User: The target is macrophage migration inhibitory factor: MPMFLVNTNVAKSDIPPALLSEATEELAKAMGKPVQYLAVHIIPDQLMMFGGKGDPCALCSLHSIGKMEGAQKRYSKLLCGLLNKHLGISPDRIYVNFFDMEAANVAWNNSTFG
The starting minibinder is: GKKMLTKKELKKYAKEILEYFKNKEYEKAIKLLEEKFKGKEVGEKNKHVLDAFDWIRKNYSADEIDDEIGEQLVEFFEFVLKIIN

Predicted complex (target, then binder):
Amino acid sequence: MPMFLVNTNVAKSDIPPALLSEATEELAKAMGKPVQYLAVHIIPDQLMMFGGKGDPCALCSLHSIGKMEGAQKRYSKLLCGLLNKHLGISPDRIYVNFFDMEAANVAWNNSTFG
Amino acid sequence: GKKMLTKKELKKYAKEILEYFKNKEYEKAIKLLEEKFKGKEVGEKNKHVLDAFDWIRKNYSADEIDDEIGEQLVEFFEFVLKIIN
Repeated sequence: MPMFLVNTNVAKSDIPPALLSEATEELAKAMGKPVQYLAVHIIPDQLMMFGGKGDPCALCSLHSIGKMEGAQKRYSKLLCGLLNKHLGISPDRIYVNFFDMEAANVAWNNSTFG
Repeated sequence: GKKMLTKKELKKYAKEILEYFKNKEYEKAIKLLEEKFKGKEVGEKNKHVLDAFDWIRKNYSADEIDDEIGEQLVEFFEFVLKIIN
């Protein structure tokens, strides 16, 4: 159950409403995980620097139960494409961290998945 | 009228679909998902499960499921079987 977090120095007023829904739909389809168990969280207006510069950038994480083994490059291309399209952030100013989660360490609806 | 699926039926059919995904029989898996869940209702506690199955049906044809997506769907159905209430 994927959890995609974006921290960015892009201003909240510059975040298109469509980014949340497009990231949800495209990531769900790419990962084979229904949207009902997907969360996308965008935190704008952050004090950030990348490569010693304050230009638009993003620090991201994708947490998911199971293993993303072999797919991380494909997910990175998708996610960076979305952030470039919607926020104007160049892919070379985006880090995406990938975290394989144990089911026992993720809770939803008053229970764990493990 | 619409048929309400019981918890037992939901688990049974989800298990059968899981086996088709495990065996890489994606056409059979999608067909069974349609036959058993399209147009059905479930109790409130399991509505998220049925909604997720409807999403899969609407977003994948069998020929769009490669082995990488198929393995992700195996993991999803394994998860679902643990949370059906």

Advisor: All structures and binding effects here are computed, not measured.

User: What does E68F do in the first round?

Advisor: E68F is predicted to bind better and becomes the working design. Binder Glu68, in helix 4, forms a salt bridge with target Arg74, whereas Phe68 rests against target Ala71, Arg74 and Tyr75. This helical patch seems to reward a broad nonpolar surface over a charge pair.

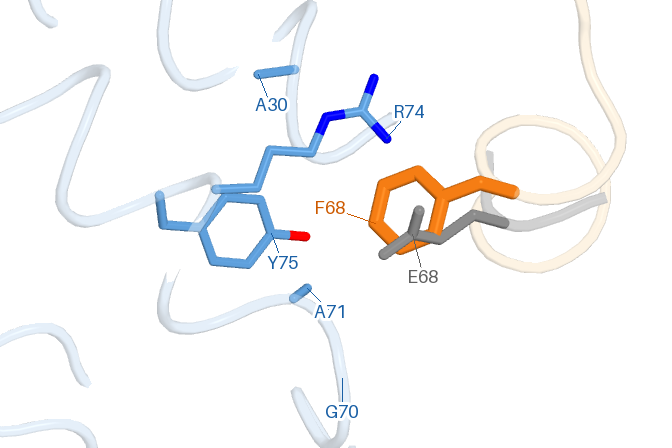
E68F, with the old side chain gray, the new one orange, and target residues including Ala71, Arg74 and Tyr75 blue. The close-ups each come from a single predicted structure, whose polar contacts are dashed; the discussion ignores those that don't recur across predictions.

User: What about I69R+F76V?

Advisor: The pair is predicted to bind far worse and is dropped. Beforehand, binder Ile69 only grazes the target, while Phe76 sits against target Met1, Pro34 and Tyr37. The variant cannot be placed reliably, so either the new charge or the lost ring could be responsible.

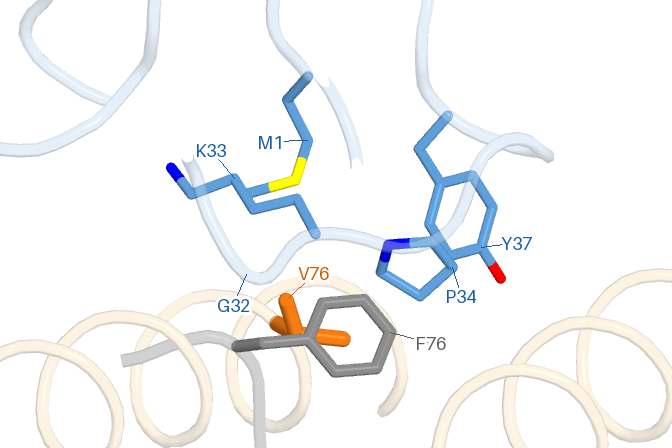
F76V beside target Met1, Pro34 and Tyr37.

User: And W55M+F79G?

Advisor: This is also predicted to bind far worse and is discarded. Binder Trp55, in helix 3, covers target Ala28, Lys29, Pro34 and Val35, and binder Phe79 meets target Met1, Tyr37 and Phe113. No dependable complex emerges, plausibly because removing two aromatics sacrifices too much buried surface.

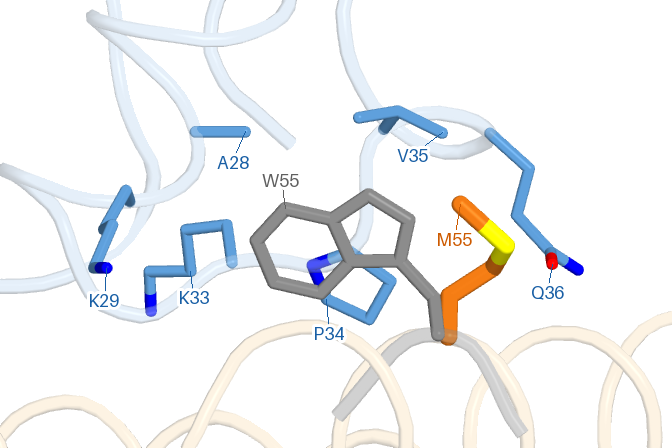
W55M near target Ala28, Lys29, Pro34 and Val35.

User: How does Y60I+F68E fare?

Advisor: It is predicted to bind far worse, so the working design stands. Isoleucine lacks the hydroxyl of the binder's loop residue Tyr60, which hydrogen-bonds to the backbone of target Lys29, and F68E undoes the earlier gain. The new arrangement is uncertain, and both substitutions may contribute.

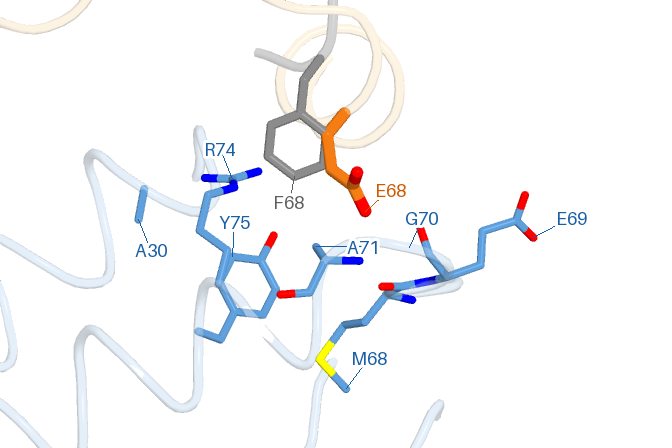
F68E with target Ala71, Arg74 and Tyr75.

User: What happens with V49M+L73I?

Advisor: Together they are predicted to bind better, and both carry forward. Before and after, binder position 49 only brushes target Tyr37, and position 73 target Gly32. Nearby, binder His48 and Ala52 gain contact with target Gln36, His48 through a hydrogen bond to its backbone, while binder Phe79 and Ile83 leave target Tyr37. The benefit may come from a subtle reseating of the helices.

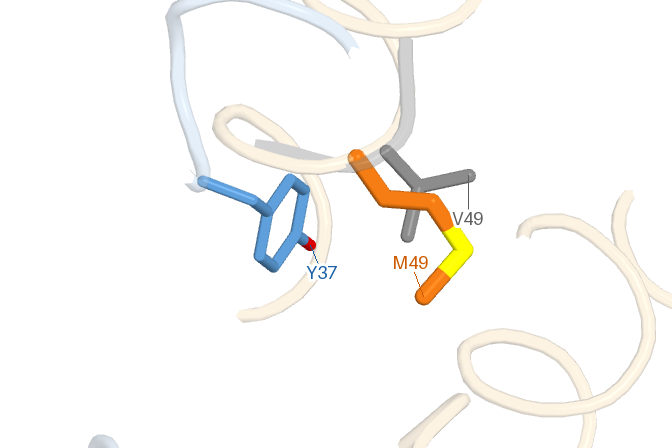
V49M next to target Tyr37.

User: What about M49F?

Advisor: M49F is predicted to bind about the same, so Met49 stays. The methionine skims target Tyr37, while the ring reaches target Trp108, an added contact that brings no evident benefit.

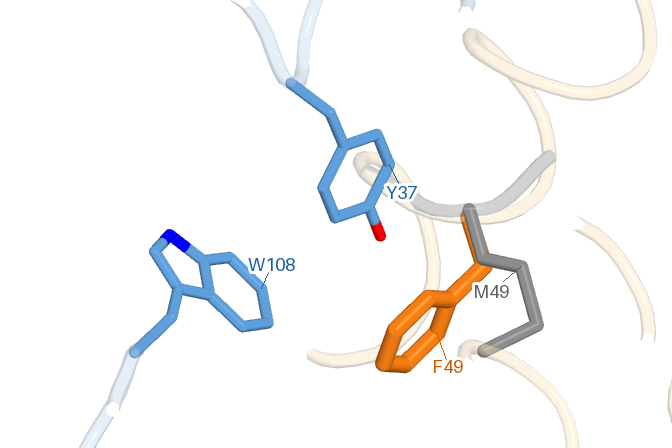
M49F with target Tyr37 and Trp108.

User: And F76A?

Advisor: With F76A, the design is predicted to bind far worse, and Phe76 is retained. Alanine cannot fill the ring's place against target Met1, Pro34 and Tyr37, and hydrogen bonds from binder His48 and Gln72 also disappear. This single substitution suggests that the ring anchors the surrounding interface.

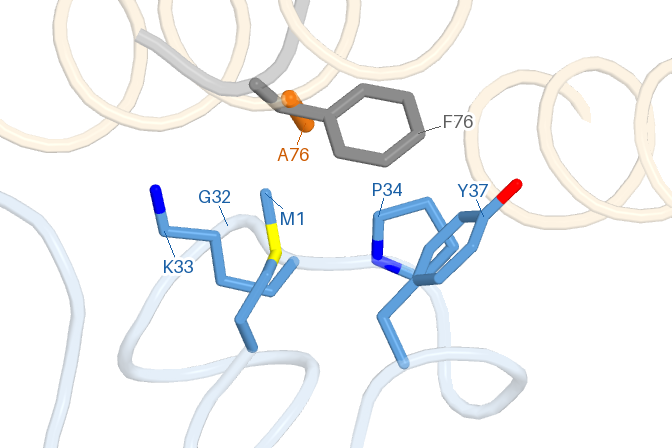
F76A among target Met1, Pro34 and Tyr37.

User: What does A52N do?

Advisor: It is predicted to bind far worse and is set aside. Binder Ala52, in helix 3, nestles against target Pro34, Gln36 and Tyr37. The variant has no trustworthy placement, but a larger, polar side chain probably fits this close approach poorly.

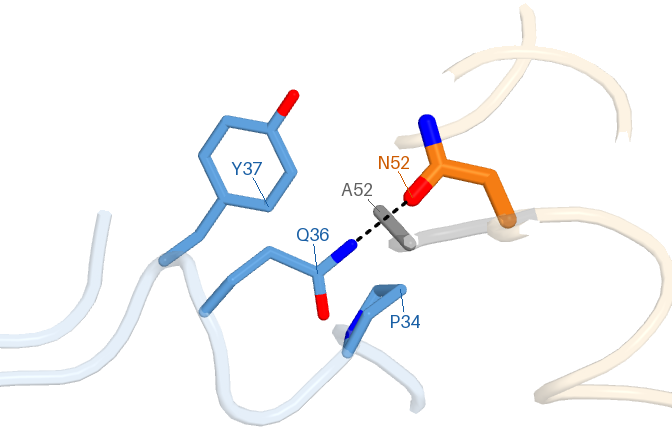
A52N facing target Pro34, Gln36 and Tyr37.

User: How about I69M?

Advisor: This variant is predicted to bind worse, so Ile69 remains. The side chain's contact moves from target Ala30 to Gly32. Binder Tyr60 switches backbone partners, and binder Glu64 loses its salt bridge to target Lys29, suggesting that the longer methionine disturbs the neighboring loop.

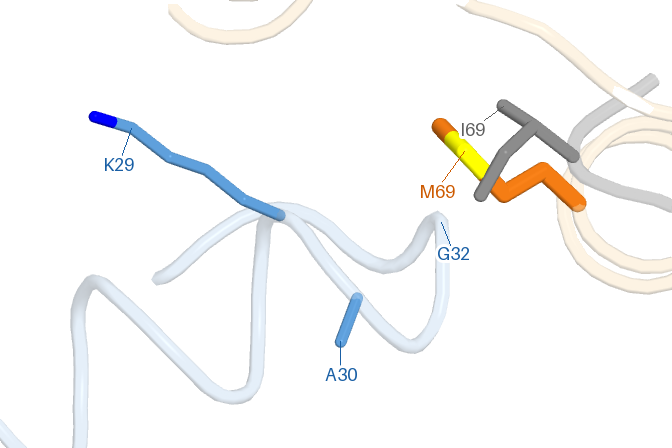
I69M near target Lys29, Ala30 and Gly32.

User: What comes of F68D?

Advisor: F68D is predicted to bind worse and is not kept. Aspartate forms a salt bridge with target Arg74 but gives up the ring's spread across target Ala71, Arg74 and Tyr75. As with glutamate, charge pairing apparently cannot replace that coverage.

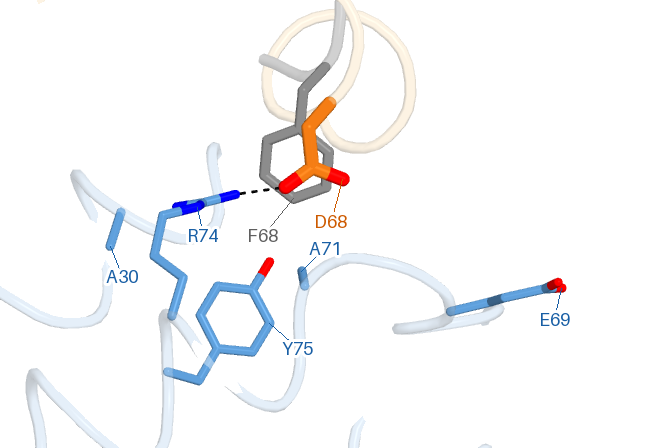
F68D beside target Ala71, Arg74 and Tyr75.

User: And D51S+F76V?

Advisor: The combination is predicted to bind worse, and neither is adopted. Binder Ser51 hydrogen-bonds to target Gln36, which Asp51 simply leans on. Binder Val76 holds target Pro34 but loses Met1 and Tyr37. Given F76A, the missing ring is the likelier cause, though serine's effect is not isolated.

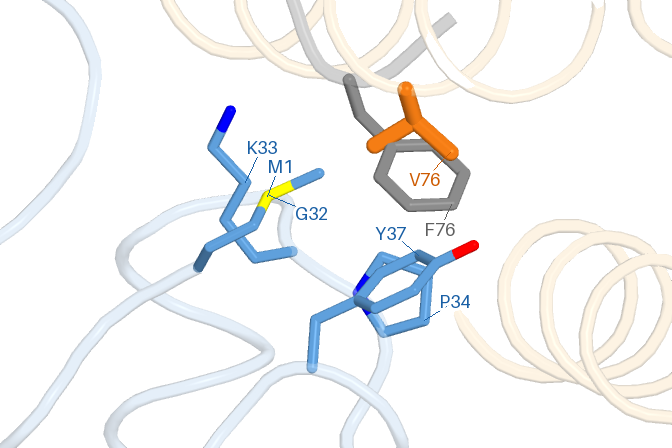
F76V with target Met1, Pro34 and Tyr37.

User: What about D51E+Q72G?

Advisor: This pair is predicted to bind better and joins the working design. Binder Glu51 keeps the contact with target Gln36. Gly72 gives up glutamine's hydrogen bonds to target Lys33, but binder Ile73 gains a backbone-to-backbone hydrogen bond with target Gly32, and binder Asp66 a salt bridge with target Arg74. Glycine may let helix 4 settle closer, although this round cannot apportion the credit.

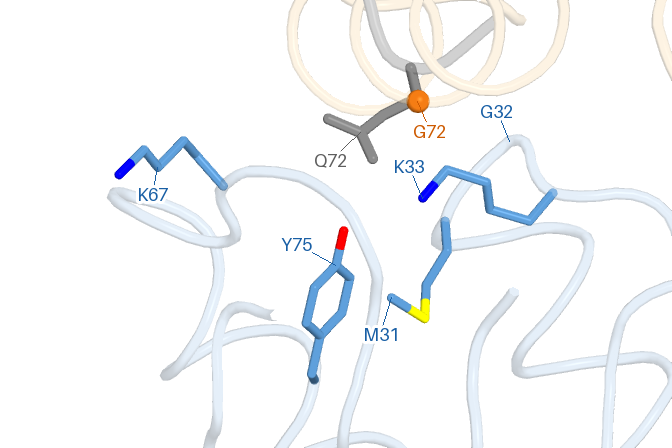
Q72G near target Met31, Gly32 and Lys33.

User: How does E27K fare?

Advisor: E27K is predicted to bind better and is carried forward. Neither side chain at this binder position in helix 2 touches the target consistently, and binder Ile73 loses its backbone hydrogen bond. The contacts do not explain the gain.

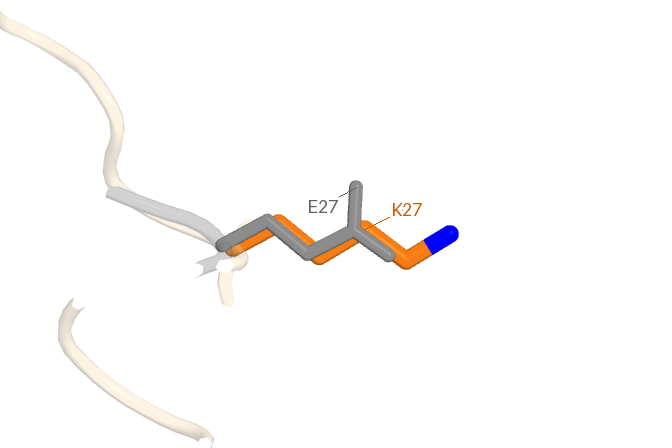
E27K, with no target residue near enough to be drawn.

User: What does G72M do?

Advisor: The design is then predicted to bind far worse, so Gly72 stays. Where glycine makes only glancing contact, methionine engages target Met31 and Lys33. However, binder Asp66 loses target Arg74, and binder Phe68 and Glu75 lose target Gly70 and Gly66, respectively. The added bulk may wedge the helix away.

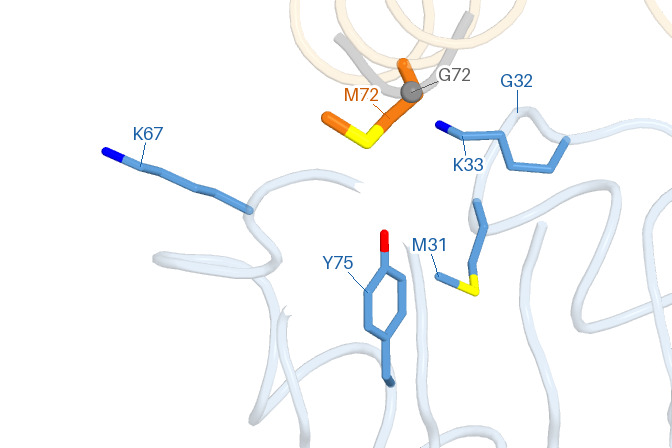
G72M beside target Met31, Gly32 and Lys33.

User: And I83D?

Advisor: Predicted binding is essentially unchanged, and Ile83 is kept. This residue near the end of binder helix 4 lies against target Trp108 and Phe113, while aspartate hardly reaches Trp108. Those nonpolar contacts appear dispensable.

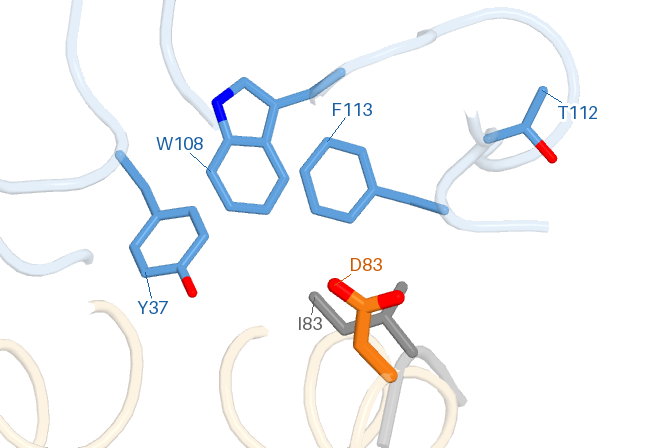
I83D near target Trp108 and Phe113.

User: What about G72A?

Advisor: G72A is predicted to bind worse and is dropped. Alanine presses on target Gly32 more than glycine does, but binder Ile73 loses its contact there, and binder Asp66 again loses its salt bridge. Even a methyl group seems to be too much.

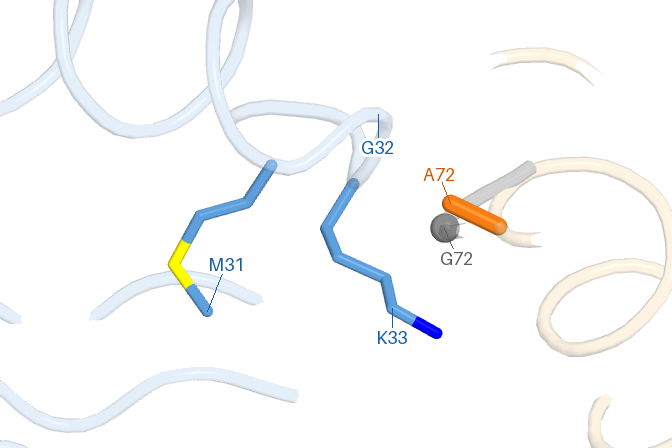
G72A with target Met31, Gly32 and Lys33.

User: How does I69M fare in the current working design?

Advisor: Again it is predicted to bind worse, leaving Ile69 in place. Isoleucine touches the target lightly, whereas methionine settles against target Lys29. Binder Trp55 and Asn59 lose their contacts with that lysine, so methionine may displace more useful partners.

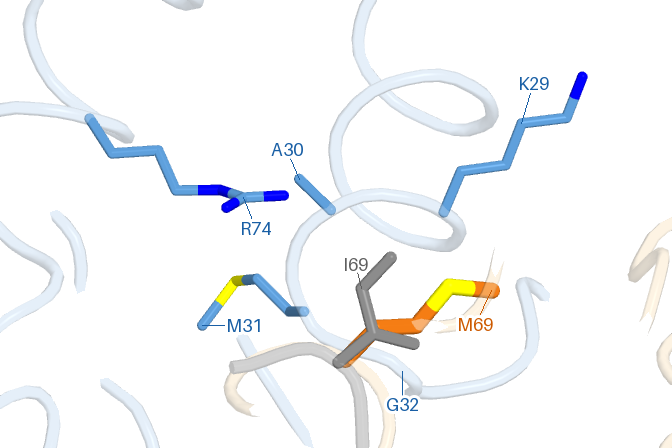
I69M among target Lys29, Ala30 and Gly32.

User: Which design is best overall?

Advisor: The design carrying E27K+V49M+D51E+E68F+Q72G+L73I is predicted to bind far better than the start, with a confidently modelled interface. Its sequence is: GKKMLTKKELKKYAKEILEYFKNKEYKKAIKLLEEKFKGKEVGEKNKHMLEAFDWIRKNYSADEIDDFIGEGIVEFFEFVLKIIN

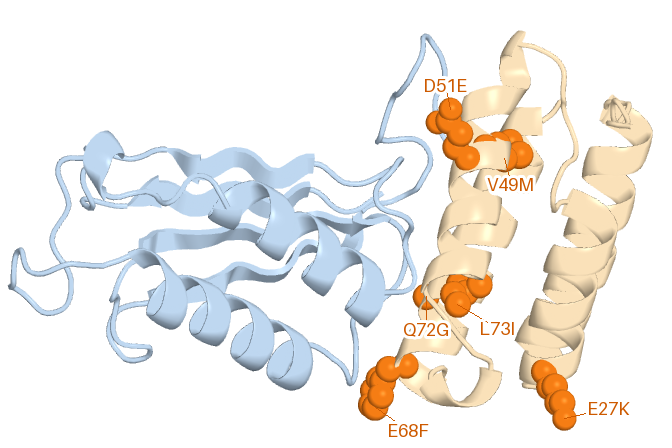
The final complex, with the target pale blue, the binder pale orange, and side chains that differ from the start as orange spheres.

User: What does this target want from a binder?

Advisor: The predictions favor aromatic coverage, most clearly binder Phe76 against target Met1, Pro34 and Tyr37, and binder Phe68 against target Gly70, Ala71 and Arg74. Binder Trp55 and Tyr60 near target Lys29, and binder Phe79 near target Met1, also look important, though each is changed only within a pair. Polar contacts surround these rings: binder Glu64, Asp66 and Glu75 pair with target Lys29, Arg74 and Lys33, respectively, and binder His48 hydrogen-bonds to the backbone of target Gln36.

Where the binder approaches closely, the predictions favor small residues, Ala52 and Gly72, and they prefer isoleucine to methionine at position 69. Binder positions 49 and 83 tolerate some change. The predictions argue against shrinking Phe76, placing an acid at 68, or adding bulk at 52 or 72, even when the substitution creates a new contact of its own.